# Designing a minibinder against Cas2

The target was the bacterial CRISPR-associated endoribonuclease Cas2.

Target sequence: MFVIVTYDINEKRVDKVRRILRRYLSWVQNSVFEGEITIGKLEKCKKELQFVIVPEEDSIYFYIIENKNNYIKNVLGIEKDLDSYVY

Starting minibinder: SEKAKARYVYNLAIQIVVGLIMLNDALKRGKTKRAKRIAKRIARLLKQYKKAAKGDYVGKYKEFKKRYKILVRFIKRLVKKIKAAGMPLN

The two are predicted to dock like this:
């Protein structure tokens, strides 16, 4: 599956989150990863991230890109307005 | 190198898709001020993308080809949808 990941993570934890994401996906730029991943590996990635984040403060957004203009959005942590960083 | 340029164009396409998703979400939530800010950023990225994507060399690289095709189609359809809803991107 094709996944784009964006995140807004407290600076205390952001390096750990980036380290986890680098093992599964490709870095695009600040706070953005993308890649091809299996469902099983994506769930493993989510479990590792859940162990690190603080759900009341941190946000990780998974956009599963389908063919047409359709996507599935999944959120780990709190859903925020994303106007404070580059996408 | 040509491959580095292809990656640059591919990453622009990813950034545009992320921006379009965020813009669509802001419009759904009635966040007009935020939507206008995002739209201005996307307009700049679309300019850069159009210039950098001349020559269709990204599709030469198998590591990008499939996902790039999906991104290009996704961009075209979302841009059309957002413009039809009254948000300019040019």
């Amino acid at each position: 599956m094709f996944v784009i990941v964006t995140y807004d993570i407290n600076e205390k934890r952001v390096d750990k989150v980036r380290r986890i994401l680098r093992r599964y996906l490709s870095w695009v730029q600040n706070s953005v990863f993308e890649g091809e991943i299996t469902i099983g590996k994506l769930e493993k990635c989510k479990k590792e991230l859940q162990f690190v984040i603080v759900p009341e403060e941190d946000s990780i957004y998974f956009y599963i890109i389908e063919n047409k203009n359709n996507y599935i959005k999944n959120v780990l942590g709190i859903e925020k307005d994303l106007d404070s960083y580059v996408y | 190198s040509e491959k580095a340029k292809a990656r640059y164009v591919y990453n622009l396409a990813i950034q545009i898709v992320v921006g379009l998703i965020m813009l669509n979400d802001a419009l759904k939530r009635g966040k007009t001020k935020r939507a206008k800010r995002i739209a201005k950023r996307i307009a700049r990225l679309l300019k850069q993308y159009k210039k950098a994507a001349k020559g269709d060399y990204v599709g030469k690289y198998k590591e990008f080809k499939k996902r790039y095709k999906i991104l290009v189609r996704f961009i075209k359809r979302l841009v059309k949808k957002i413009k039809a809803a009254g948000m300019p991107l040019n």

All structures and effects described here came from computation, and none was measured in an experiment.

## The central strands and their acidic edge

The first mutant combined Y10N in the binder's helix 1 with R67W in helix 3, and by the model it was far less likely to bind than the starting design, our initial reference. Both original residues had met the target's E34, Y10 through a hydrogen bond and R67 through a salt bridge, and R67 also lay against target F2. The mutant could not be placed reliably, so losing these partners for E34 was only a plausible explanation.

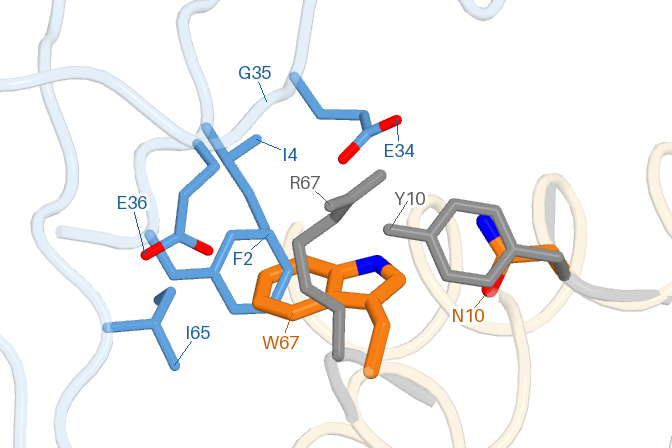
Y10N and R67W, laid onto the earlier pose near target F2, E34 and E36, with old side chains gray, new ones orange and target residues blue. Only one of the repeated predictions is pictured each time, with dashes for its possible hydrogen bonds; the description keeps to bonds found in a majority of the models.

Next came I21A in helix 1 with R41I in helix 2, and predicted affinity was lower. Alanine still reached the target's Y63 and Y71, but offered these rings less hydrophobic surface than isoleucine had. Binder position 41 meanwhile traded target Y87 for V86. Either change could have been responsible.

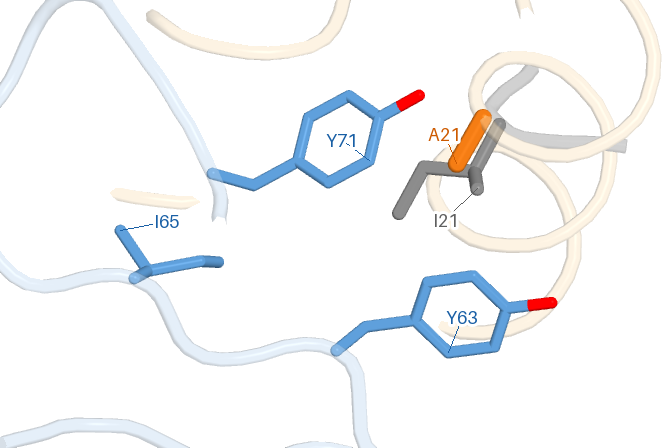
I21A beside target Y63, I65 and Y71.

Q15L with K66R was predicted to be beneficial, and both were carried into a new reference. In helix 1, Q15 had rested against the target's Q29, whereas leucine also covered V28 and V32, a natural match for a nonpolar side chain. In helix 3, K66 had lacked a steady partner, while arginine formed a salt bridge with target E36. This mutant could not tell us which mattered more.

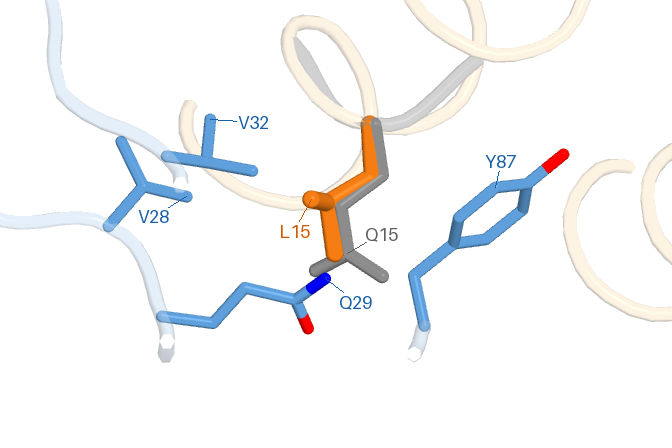
Q15L beside target V28, Q29 and V32.

Adding M22R and R67K raised predicted affinity again, and this pair also joined the reference. The binder's M22 had lain against L82, D83 and Y85 in the target's C-terminal tail. Arginine kept L82 and hydrogen-bonded to target T6 and the backbone of S84. At binder position 67, lysine preserved the F2 contact and the E34 salt bridge while also touching E36. The gain could have come from either site.

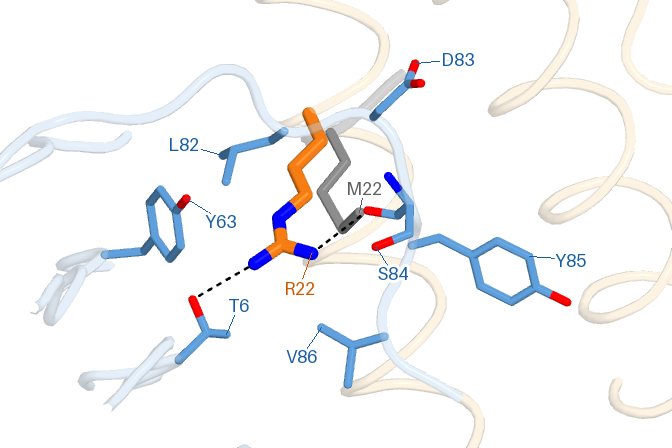
M22R among target T6, Y63 and residues L82 to V86.

For R29F, in helix 1, the predicted effect was neutral, so it was not kept. Arginine had paired with the target's E79 but also sat near the like-charged K73. Phenylalanine gave up both and leaned on target L82 instead. Perhaps the lost attraction was offset by relieved repulsion and the new nonpolar contact.

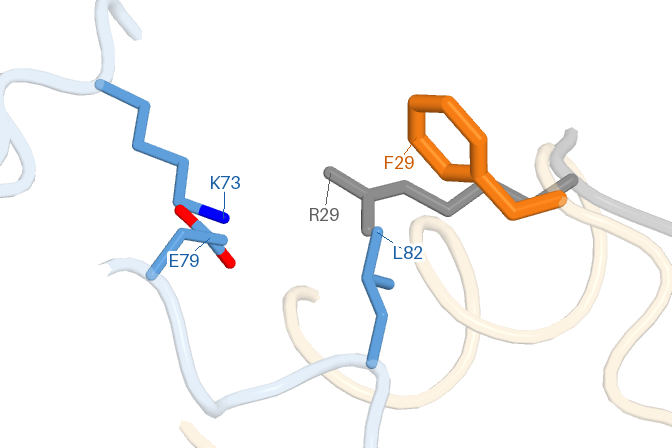
R29F near target K73, E79 and L82.

## The hydrophobic patch and its surroundings

I21F alone made the binder more likely to bind, by the model, and this mutant became the reference. Isoleucine had contacted the target's Y63 and Y71, and phenylalanine kept both while extending to I65. The binder's V18 also gained contact with Y63, although R22 lost its hydrogen bond to T6. A larger, aromatic side chain seemed to fill this patch better.

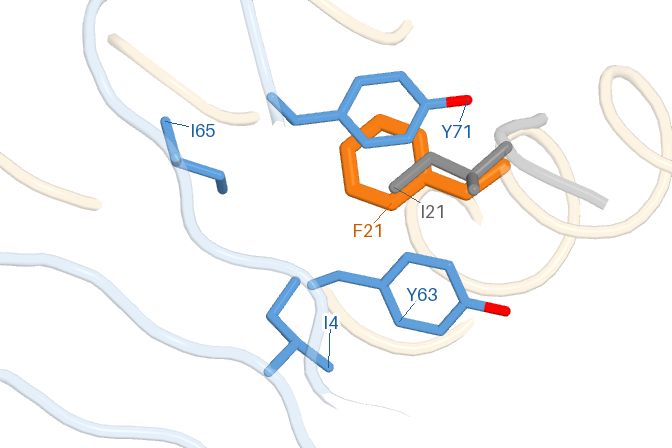
I21F beside target I4, Y63, I65 and Y71.

I14R with F21A was predicted to be strongly deleterious. The binder's I14 had sat in the middle of the interface, against target F2, I4, V28 and E34. Arginine found a salt bridge to E34 and a hydrogen bond to Y87, but left F2, while alanine at 21 no longer reached I65. The pose shifted, and binder N11 and L15 came away from target V28. New polar bonds apparently could not make up for disturbing these hydrophobic positions together.

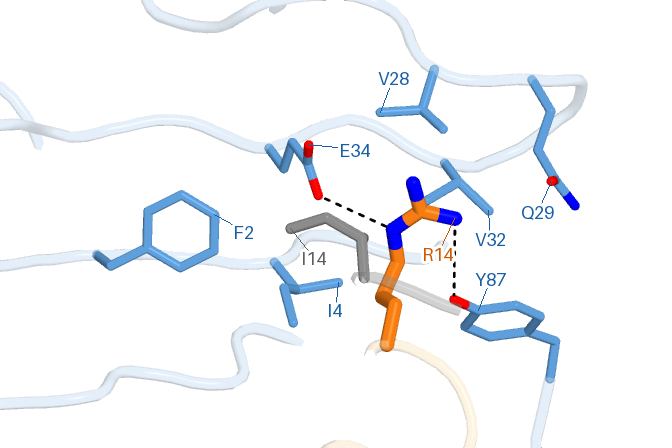
I14R among target F2, I4, V28, E34 and Y87.

Predicted affinity hardly moved with R22M and R77L, and the reference stood. By now the binder's R22 only grazed target T6 and Y63, and methionine turned to L82 and Y85 in the tail. In helix 3, leucine lost the hydrogen bond that R77 had made to the backbone of target N69. Either these changes offset each other or neither mattered much.

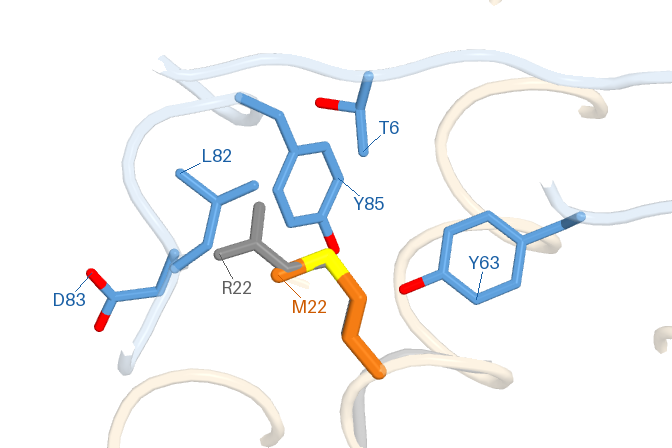
R22M near target T6, Y63, L82 and Y85.

The single substitution K67Q had a negative predicted effect. Glutamine stayed against the target's F2 and hydrogen-bonded to E36, but could not replace lysine's salt bridge to E34. The binder's R7 picked up a bridge to E34, yet that did not rescue the mutant. We could infer that a positive charge was useful at position 67 itself.

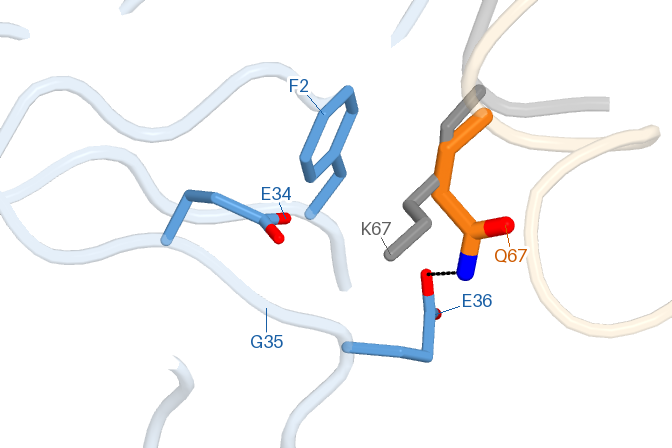
K67Q beside target F2, E34, G35 and E36.

With F21L and I70W, predicted affinity fell sharply. Leucine retained the target's Y63 and Y71 but lost I65. In helix 3, I70 had touched target F2, and tryptophan spread onto I65 and N67 as well. Meanwhile binder V18 lost target I4 and Y63, and binder F74 lost N69. The bulky indole may have unsettled its neighbours, though its effect was not separated from the loss of F21.

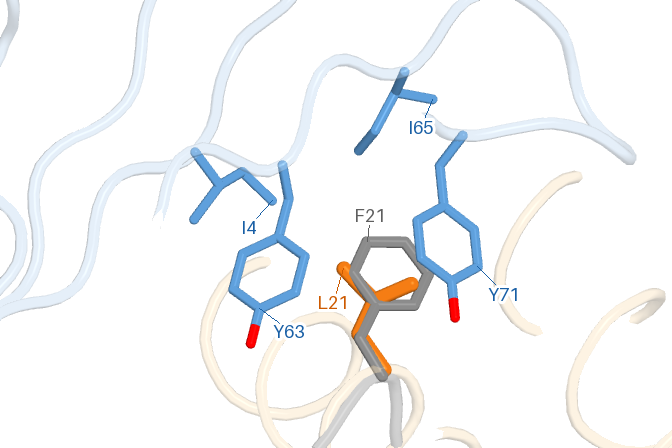
F21L beside target I4, Y63, I65 and Y71.

## The tail and the rim

R37E, a charge reversal in helix 2, was predicted to be neutral and was not adopted. Arginine had lain against the target's terminal Y87, while glutamate found no lasting partner. The binder's R34 gained a contact with target L82. The contact between position 37 and the tail therefore looked dispensable.

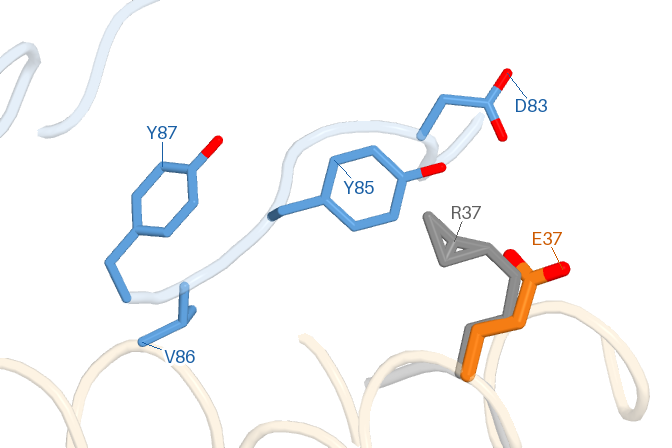
R37E near target D83, Y85, V86 and Y87.

By the model, the R66L mutant was about as likely to bind as the reference, which stayed in place. Leucine gave up the salt bridge to the target's E36 and made no stable contact in return. So that bridge probably contributed little, which hinted that Q15L had supplied more of the earlier gain it shared with K66R.

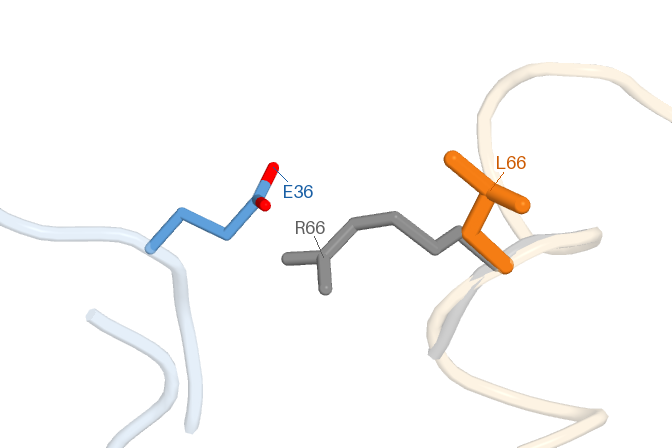
R66L near target E36.

R22Q with F74M left predicted affinity essentially unchanged, and neither was retained. Glutamine exchanged arginine's faint contacts for the target's L82 and V86, including a hydrogen bond to the L82 backbone. In helix 3, F74 had covered target I65 and the stretch from K68 to Y71, whereas methionine only brushed that region. The ring seemed replaceable here, unless the new tail contacts masked its loss.

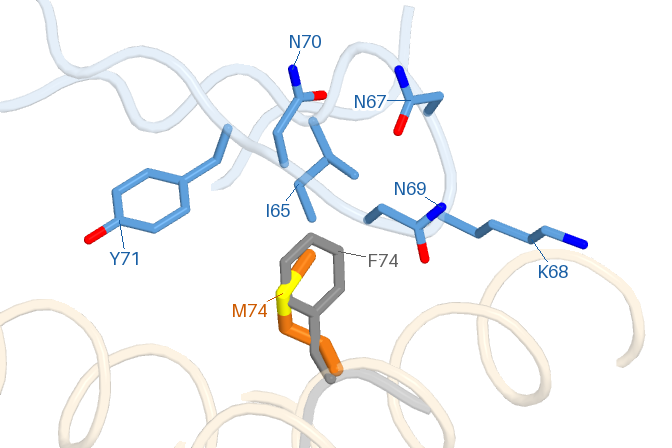
F74M beside target I65 and residues N67 to Y71.

The predicted effect of V17A with K33M was also neutral, leaving the reference as it was. In helix 1, valine and alanine alike made only marginal contact with the target's I4. In helix 2, neither lysine nor methionine engaged the target steadily. Binder L15 lost target V28 and V32 without an evident penalty, a caution against reading too much into any one contact.

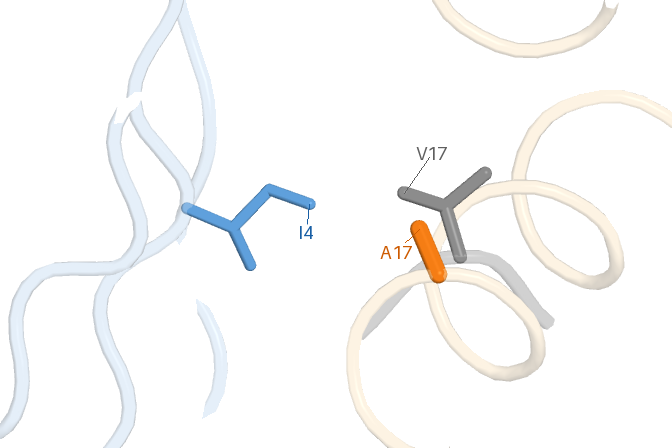
V17A near target I4.

## Around target E34 and V28

K67M with R77E lowered predicted affinity. Methionine kept the target's F2 but lost E34 and E36, and binder I70 slipped off F2. Glutamate at 77 lost the hydrogen bond to the backbone of target N69. Although the substitutions were not separated, the result agreed with K67Q, where removing the same charge had also been unfavorable.

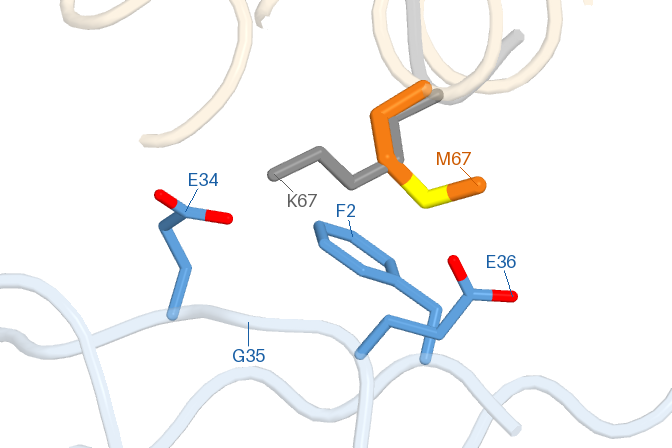
K67M beside target F2, E34, G35 and E36.

N11A with R66I was predicted to be deleterious. In helix 1, N11 had rested on the target's V28, which alanine scarcely reached, and binder L15 lost V28 and V32. Isoleucine at 66 gave up the bridge to target E36. Because R66L had shed that bridge harmlessly, N11A was the likelier cause, though the branched isoleucine might also have suited helix 3 less well.

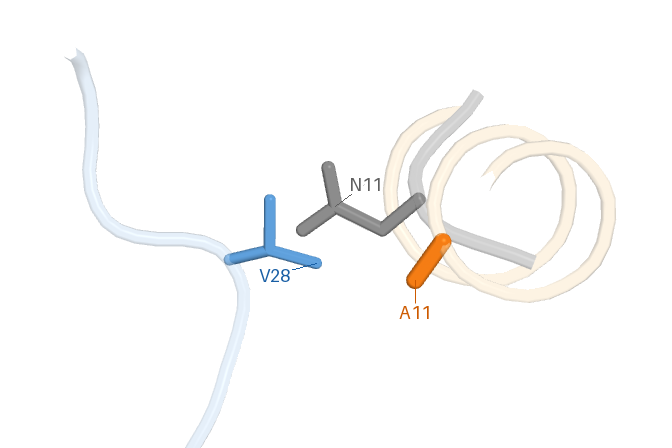
N11A near target V28.

F21I with K67R restored two starting residues, and the model judged the binder less likely to bind. Isoleucine lost the target's I65, and binder V18 lost Y63, reversing gains seen with I21F. Arginine kept target F2 and the E34 salt bridge but no longer touched E36. Losing the aromatic ring could have been explanation enough, so any advantage of lysine over arginine remained uncertain.

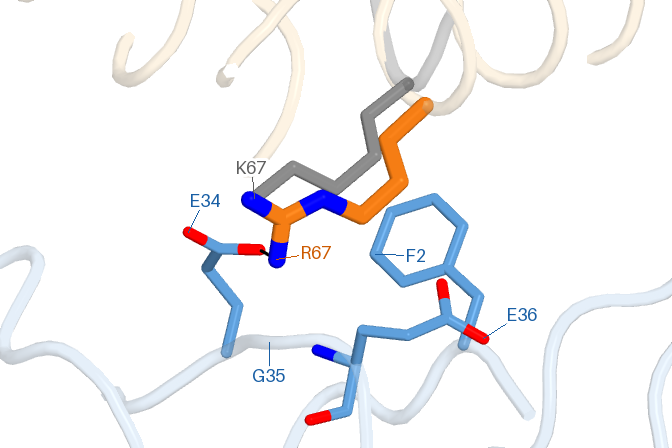
K67R beside target F2, E34, G35 and E36.

## The whole interface

The best design was the reference established by I21F, carrying Q15L, I21F, M22R, K66R and R67K. Its interface was modelled with confidence, and its predicted affinity was far higher than that of the starting design.

Final minibinder: SEKAKARYVYNLAILIVVGLFRLNDALKRGKTKRAKRIAKRIARLLKQYKKAAKGDYVGKYKEFKRKYKILVRFIKRLVKKIKAAGMPLN

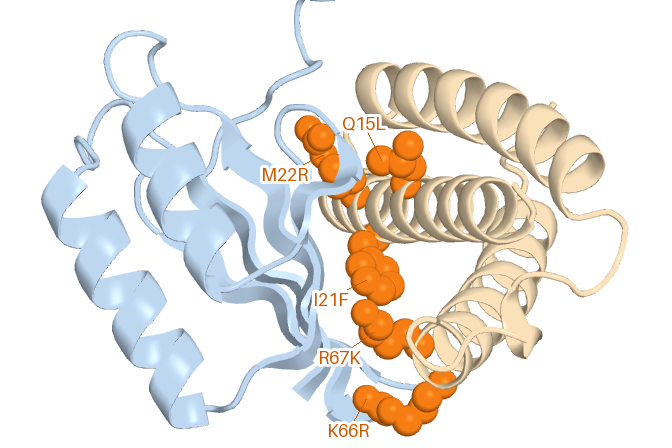
The final complex, with the target pale blue, the binder pale orange and the side chains that differ from the start shown as orange spheres.

So what did Cas2 want from a binder? The predictions favored a hydrophobic face on helix 1, laid across the target's strands. The clearest case was an aromatic residue at binder position 21, spanning target Y63, I65 and Y71. Less directly, they supported isoleucine at 14 over target F2, I4 and V28, and leucine at 15 and asparagine at 11 beside V28. At the acidic edge, they favored a long, positively charged side chain at binder position 67, able to lie along target F2 and pair with E34, with binder Y10 hydrogen-bonding to the same glutamate.

Binder positions 17, 22, 29, 33, 37, 66, 74 and 77 each accepted a substitution with little predicted change, although several were tested only in pairs. The predictions argued against a smaller, aliphatic residue at 21 and against removing the charge at 67. Arginine at 14, asparagine at 10 and tryptophan at 67 or 70 also looked best avoided, with the caveat that each appeared only in a double mutant.